# A helical minibinder against UPF0311 protein AQPW35_19540

The binder covers a short helix of the Pseudomonadota UPF0311 protein AQPW35_19540, along with neighboring strands and loops. This surface mixes nonpolar side chains with charged ones and exposed backbone.

Target sequence: MTDLPDPSIPGLQHAFDIHAEVNAPLTSGPGTNGERKHIVITGGWLRGPLLNGRILPGGSDWLWQRPDGTAEINAHYTVQLDDGTPVYLRNLGLRHAEPAVLARLLAREPVHPSEYYFRTAPVFDAPDGPHAWLRNRCFVGSARPGPGHVRIAVYLVT

Starting binder, 66 residues: SEEMELIAEIAARQIERKGLEALREVLRTFKYALGLSDDEYAELTRRAKEILRRHAGDGGANLKFN

The predicted pose of the binder on its target:
């Protein structure tokens, strides 16, 4: 009798950090089932052992704030790698905090990243060539908002 | 509740930083992001106004809010 192996246990390898420069959110105010926020991404950079480049202007996060304390992140932008290659990035994720922590985040008061959940799963559309491997891997991001920016530590799921 | 009072304190601090004219904006943002019922929103509003009056000292009991 031959048993099939269990799925392999995945690991995480730090791949690069993202520093995304952002404008203040444009919001329509509360609606029936949530609040849409539009957050223009104006620039920034990627730096790390697996990928290096800059963020081109013209991207945005179409964030959806649910009434349960969860924000759905839906960010789209292009990065230009140090070799000049443009790579499209779609970064979907969730930010969730308990009510009092969320209130402090909304009030722009200091909140340690361990007090909330802010995780993403970025997806890349890279052209053929040396960056094509980006299309064949899963990544996770761990994000922290800051003044005028969001910092994301991106990990390759191994 | 104790959690509601904490949230009201946070809201009041933000209103103080932004100015009293921002009271409605701040409290509505909290209502929606936290999923507060109309009754909870009224209670948050009541608590935040009381905190603001208390922080204003002698004249605070007569503060009017738009």
């Amino acid at each position: 009798m031959t048993d099939l192996p269990d799925p392999s246990i995945p690991g995480l390898q730090h791949a690069f950090d993202i520093h995304a420069e952002v404008n203040a959110p444009l919001t329509s105010g509360p609606g029936t089932n949530g609040e849409r926020k539009h957050i223009v991404i104006t620039g920034g950079w990627l730096r790390g052992p697996l990928l290096n480049g800059r963020i081109l202007p013209g991207g945005s996060d179409w964030l959806w704030q649910r009434p349960d304390g969860t924000a759905e992140i839906n960010a789209h932008y292009t990065v230009q790698l140090d070799d000049g290659t443009p790579v499209y990035l779609r970064n979907l994720g969730l930010r969730h905090a308990e009510p009092a922590v969320l209130a402090r985040l909304l009030a722009r008061e200091p909140v340690h990243p361990s007090e909330y959940y802010f995780r993403t799963a970025p997806v890349f559309d890279a052209p053929d060539g040396p960056h094509a491997w980006l299309r064949n891997r899963c990544f996770v991001g761990s994000a922290r908002p800051g003044p005028g920016h969001v910092r994301i530590a991106v990990y390759l799921v191994t | 509740s104790e959690e509601m009072e904490l949230i009201a304190e946070i809201a009041a601090r933000q209103i103080e930083r932004k100015g009293l004219e921002a009271l409605r904006e701040v409290l509505r943002t909290f209502k929606y992001a936290l999923g507060l019922s109309d009754d909870e929103y009224a209670e948050l509003t009541r608590r935040a106004k009381e905190i603001l009056r208390r922080h204003a000292g002698d004249g605070g009991a007569n503060l009017k809010f738009n």

All structures and outcomes here are computed, and none is measured. Each trial mutates the baseline, the best design so far. Mutated residues belong to the binder, and their contact partners to the target.

## Trial 1: I7->Y, R13->N, Y32->Q

I7 rests on P99 and A100, R13 forms a salt bridge with E109, and Y32 lies against the target around P30 and E35, with hydrogen bonds to the G31 and G34 backbone. The mutant complex is predicted to form far less readily. No reliable pose emerges, though N13 necessarily lacks the charge for a salt bridge.

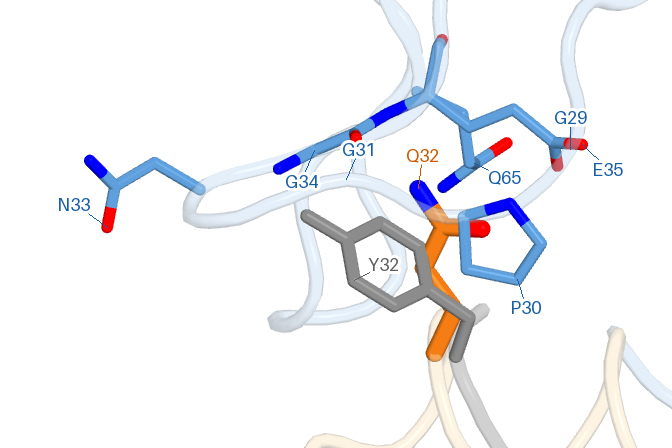
Y32->Q near target P30, G31, G34 and E35, with the old side chain gray, the new one orange and target residues blue. Throughout, dashed lines are the polar contacts of just the one model drawn; the discussion ignores those that don't recur across predictions.

## Trial 2: Q14->V, F30->N, R47->L

Q14 hydrogen-bonds to the L106 backbone and touches A107, F30 covers A103 and L106, and R47 has no steady partner. The predicted hold is looser. V14 loses the hydrogen bond, while N30 leaves A103 and gains a bond to K37. That gain apparently cannot offset the losses.

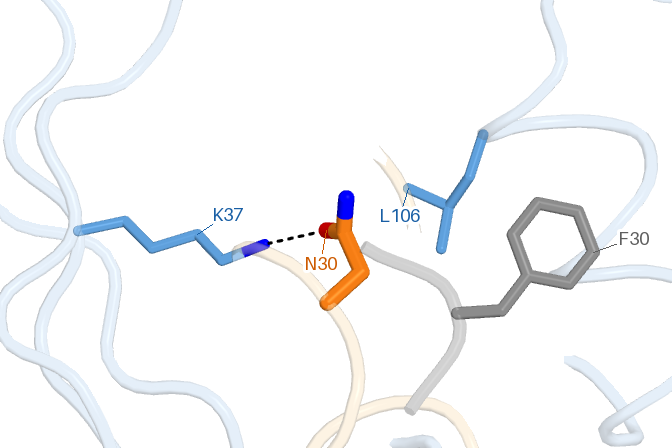
F30->N beside target K37 and L106.

## Trial 3: I10->M

I10 sits against A103 and R104. Predicted association is disfavored relative to the baseline. The pose is uncertain, but a long, flexible methionine may fit poorly so close to the target helix.

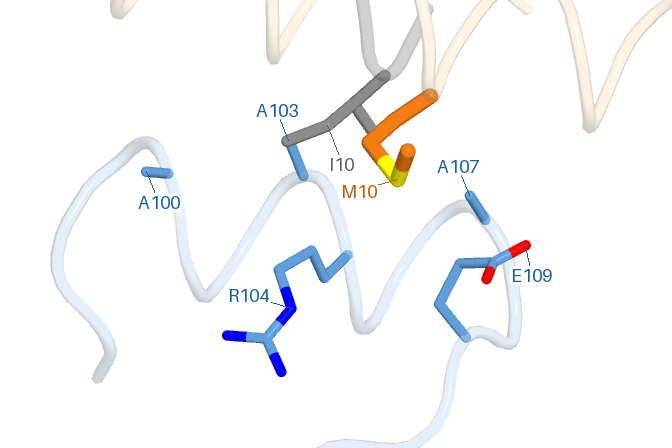
I10->M near target A103 and R104.

## Trial 4: R13->K, F30->Y, L34->A

R13 pairs with E109, F30 contacts A103 and L106, and L34 contacts P99 and L102. The computed verdict is a severely impaired binder. Without a dependable pose, the added hydroxyl, the shortened nonpolar side chain and the altered cation all remain possible causes.

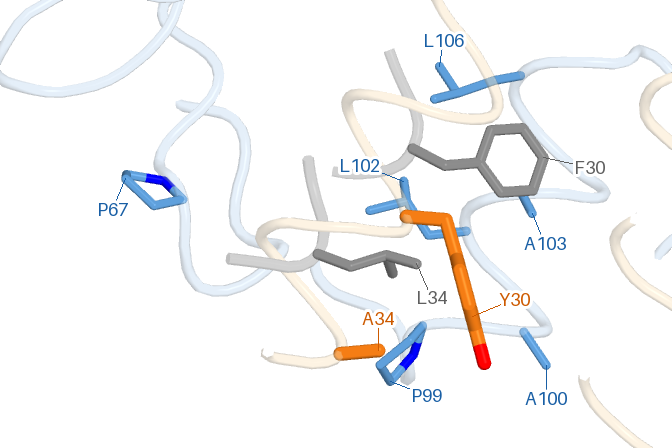
F30->Y and L34->A near target P99, L102, A103 and L106.

## Trial 5: E3->S, R17->L, L34->E

E3 touches P99, R17 bonds to E109 and the A107 backbone, and L34 lies on P99 and L102. Modelled engagement wanes sharply, leaving no trustworthy pose. Leucine cannot make arginine's polar bonds, and E34 probably brings charge onto a nonpolar patch.

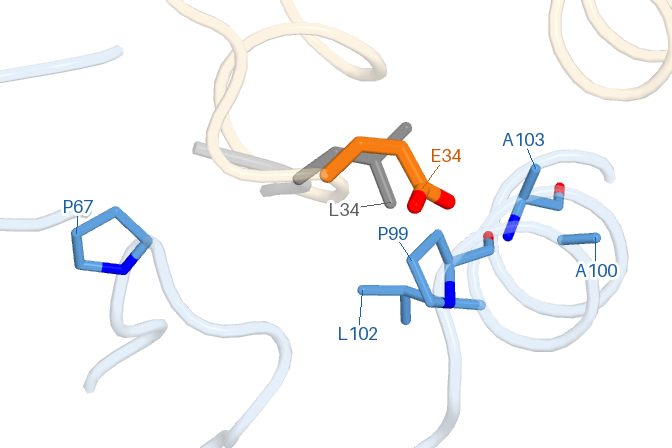
L34->E near target P99 and L102.

## Trial 6: T29->E, Y32->S, L63->I

T29 touches L106, Y32 lies along target P30, G31, G34 and E35, and L63 makes no lasting contact. The complex is expected to form more readily, and this becomes the baseline. E29 keeps L106 and adds a salt bridge to K37, while S32 hydrogen-bonds to E35. These polar pairings may outweigh the loss of the tyrosine's contacts and of binder Q14's backbone bond.

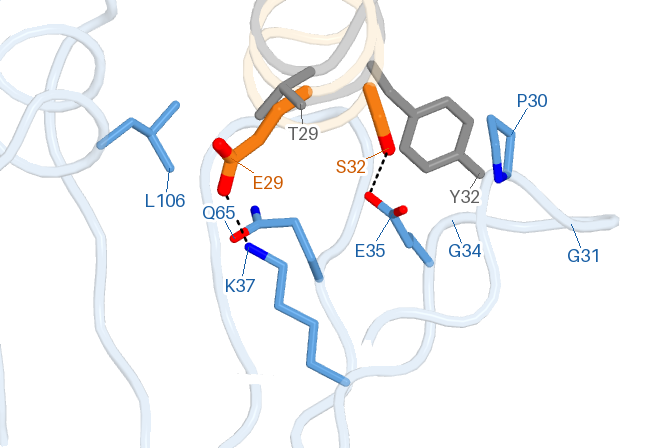
Y32->S and T29->E near target E35, K37 and L106.

## Trial 7: L6->V, R17->E, E29->N

L6 touches A100, R17 engages A107 and E109, and E29 meets K37 and L106. The modelled hold is much looser, with no settled pose. E17 would face the like charge of E109, and neutral N29 cannot form a salt bridge.

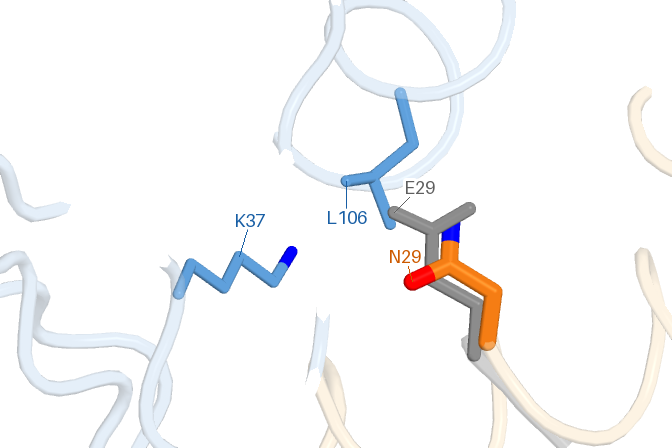
E29->N beside target K37 and L106.

## Trial 8: I10->T, Q14->K, F65->L

I10 contacts A103 and R104, Q14 now touches only A107, and F65 has no regular partner. Predicted association is favored over the baseline, so all three mutations carry forward. T10 keeps both contacts with less bulk. K14 lies along L106 and A107 and restores the hydrogen bond to the L106 backbone, plausibly securing this end of the target helix.

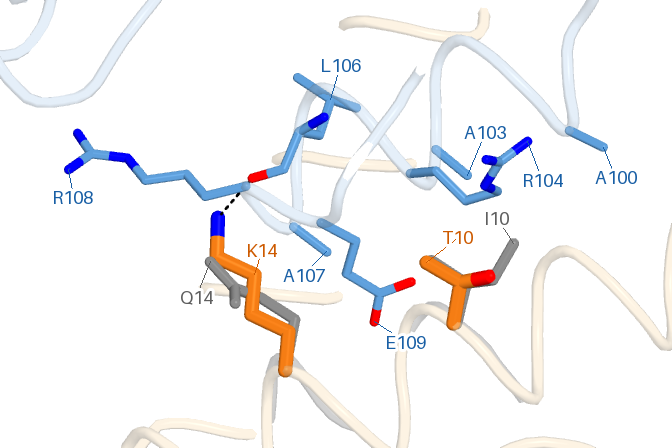
I10->T and Q14->K near target A103, R104, L106 and A107.

## Trial 9: E3->D, R13->Q, F30->N

E3 touches P99 near the like-charged E98, R13 pairs with E109, and F30 rests on A103 and L106. The prediction is a greatly impaired binder. No pose is credible, but losing a salt bridge and an aromatic contact together is a likely explanation.

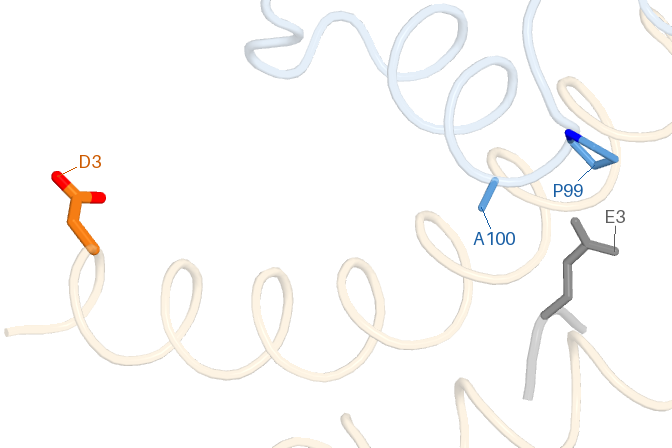
E3->D near target P99 and A100.

## Trial 10: K18->E

K18, in the first helix, has no steady target contact. Predicted engagement intensifies, giving a new baseline. E18 makes no contact either. Elsewhere, binder E29 picks up its K37 salt bridge again and binder A33 loses a contact with L106. The benefit seems indirect, and the contacts do not establish its cause.

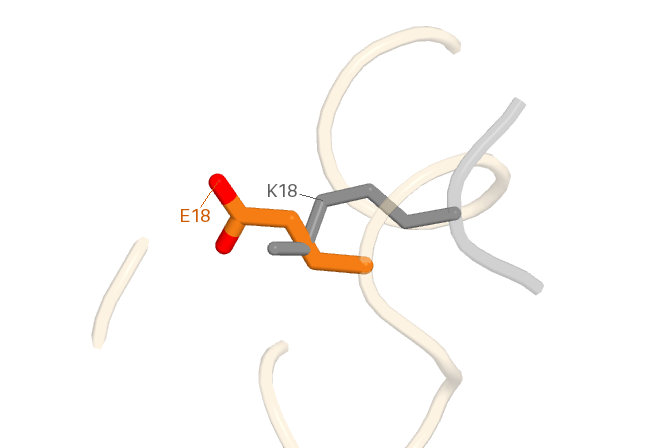
K18->E, with no target residue close enough to draw.

## Trial 11: E3->V, F30->I, A33->S

E3 touches P99, F30 spans A103 and L106, and A33 sits against Q65. The complex is predicted to form much less readily. V3 and S33 keep their partners, and S33 adds a backbone bond to G69. However, I30 no longer reaches L106 and binder K14 loses its bond to that residue, suggesting a poorer grip on the helix.

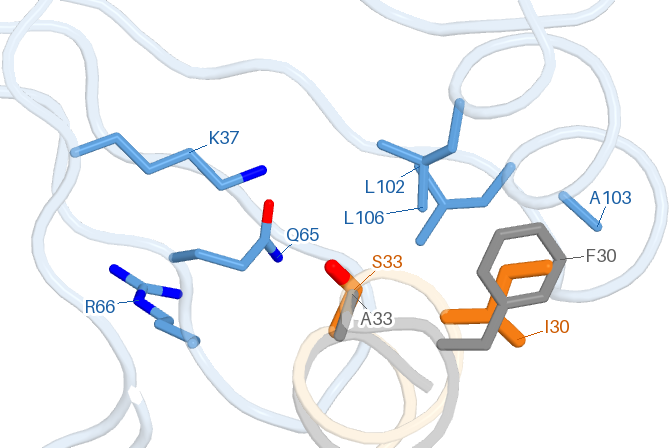
A33->S and F30->I near target Q65, A103 and L106.

## Trial 12: R17->L, F30->V, G35->W

R17 bonds to A107 and E109, F30 covers A103 and L106, and G35 makes a backbone hydrogen bond with P67. The expected hold is far looser, and placement is uncertain. Besides the lost charge and aromatic ring, tryptophan may distort a loop that suits glycine.

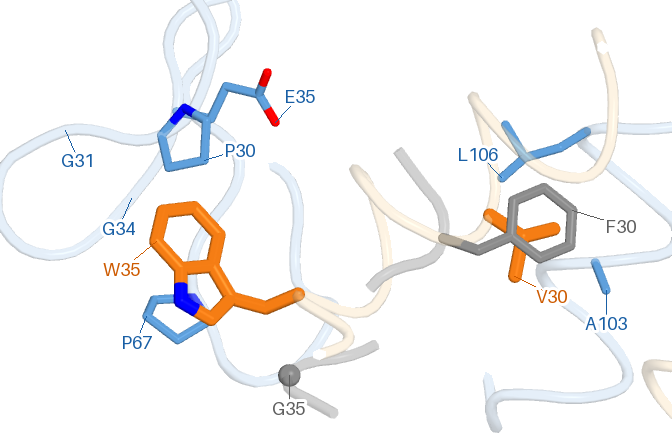
G35->W and F30->V near target P67, A103 and L106.

## Trial 13: I7->L, R17->F, A33->V

I7 contacts P99, A100 and A103, R17 bonds to A107 and E109, and A33 touches Q65. Computed association is strongly disfavored, with no convincing pose. Phenylalanine cannot replace arginine's bonds, and valine may crowd the alanine's site.

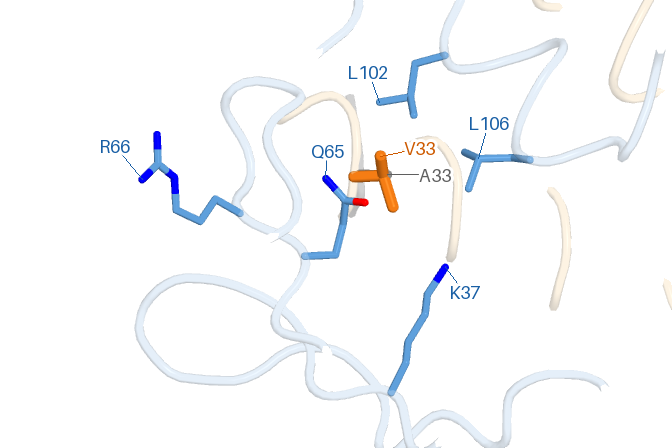
A33->V near target Q65, L102 and L106.

## Trial 14: F30->E

F30 lies on A103 and L106. The predicted result is a heavily impaired binder, without a reliable pose. This single mutation isolates the position: nonpolar cover seems important here, and a carboxylate would be costly to bury.

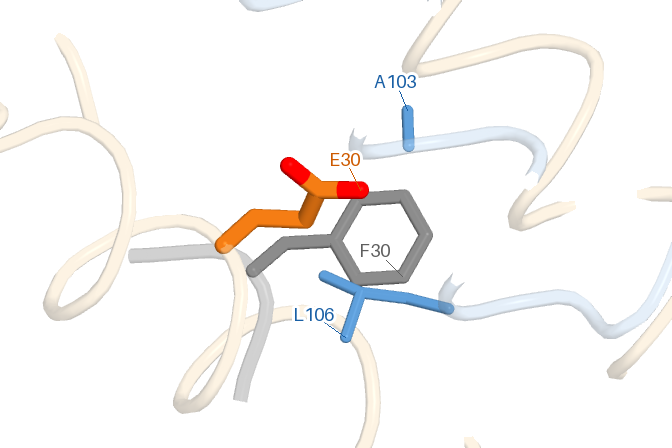
F30->E beside target A103 and L106.

## Trial 15: R13->S, E25->A, L34->V

R13 pairs with E109, E25 sits near the like-charged E35, and L34 contacts P99 and L102. Predicted engagement falls steeply, and the pose is unresolved. Any relief from repulsion may be outweighed by the missing salt bridge and valine's shorter reach.

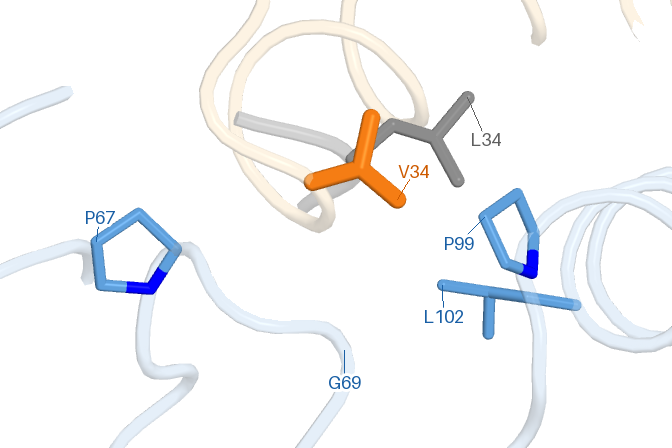
L34->V near target P99 and L102.

## Trial 16: E29->T, K49->R, I51->L

E29 forms a salt bridge with K37, while K49 and I51 lack steady partners. The complex is expected to form far less readily, with no firm pose. The lost charge pair is the obvious suspect, although the two mutations in the third helix could disturb the fold.

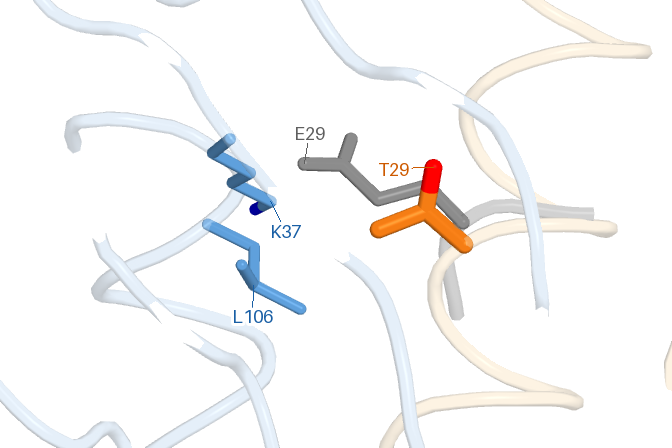
E29->T beside target K37 and L106.

## Trial 17: T10->I

T10 touches A103 and R104. The predicted hold is looser. I10 keeps both partners and the binder gains contacts elsewhere, so the contacts do not explain the decline. The reversal does isolate a preference for threonine, perhaps because it is smaller and more polar.

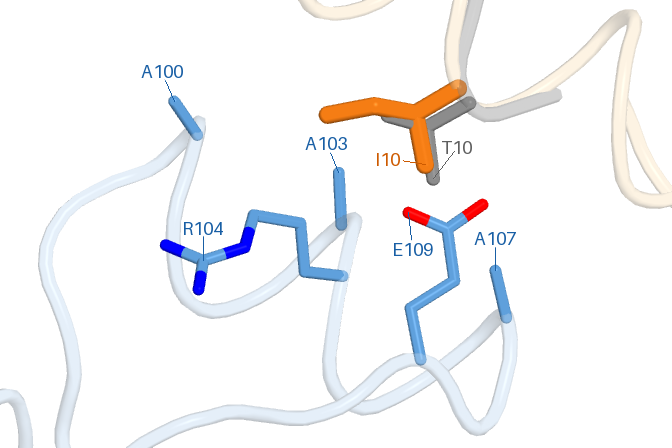
T10->I near target A103 and R104.

## Trial 18: A33->I

A33 rests against Q65. Modelled association is heavily disfavored relative to the baseline. I33 keeps Q65 and reaches L106, while binder E3 comes close to the like-charged E98. The added bulk may push the binder into a poorer position.

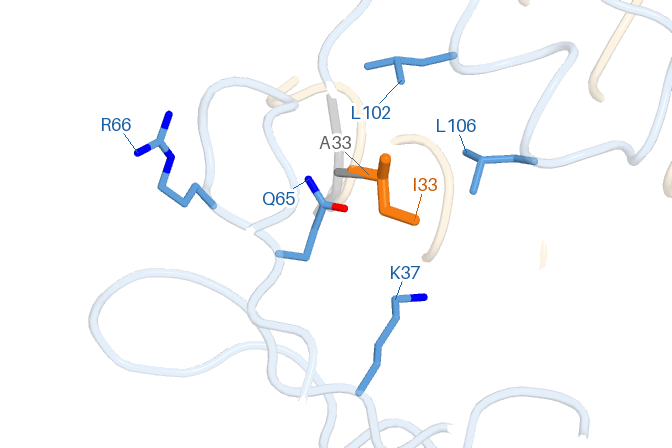
A33->I near target Q65 and L106.

## The resulting design

The best design comes from trial 10 and carries I10->T, Q14->K, K18->E, T29->E, Y32->S, L63->I and F65->L. It is predicted to bind far better than the start, with a confidently modelled interface.

Final binder: SEEMELIAETAARKIEREGLEALREVLREFKSALGLSDDEYAELTRRAKEILRRHAGDGGANIKLN

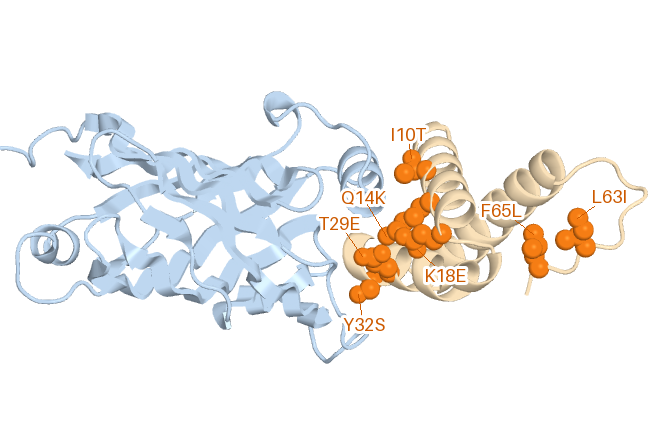
The whole final complex, with the target pale blue, the binder pale orange and side chains that differ from the start as orange spheres.

## What this target wants

The predictions favor nonpolar cover for the target helix: binder F30 on A103 and L106, L34 on P99 and L102, and I7 on P99, A100 and A103. Close-lying positions appear to need modest side chains, with threonine at binder position 10 and alanine at 33. Binder G35 supplies a backbone bond to target P67.

Around this core, the favored design uses complementary polar groups. Binder R13 and R17 pair with target E109, while K14 and R17 bond to the backbone of target L106 and A107. Binder E29 pairs with target K37, and binder R28 and S32 meet target E35. Glutamate is also favored at binder position 18, despite making no contact.

Single mutations argue against charge at binder position 30, isoleucine at 33, and isoleucine or methionine at 10. The predictions also discourage replacing binder R13, R17, E29 or L34, although that evidence comes only from combined mutations.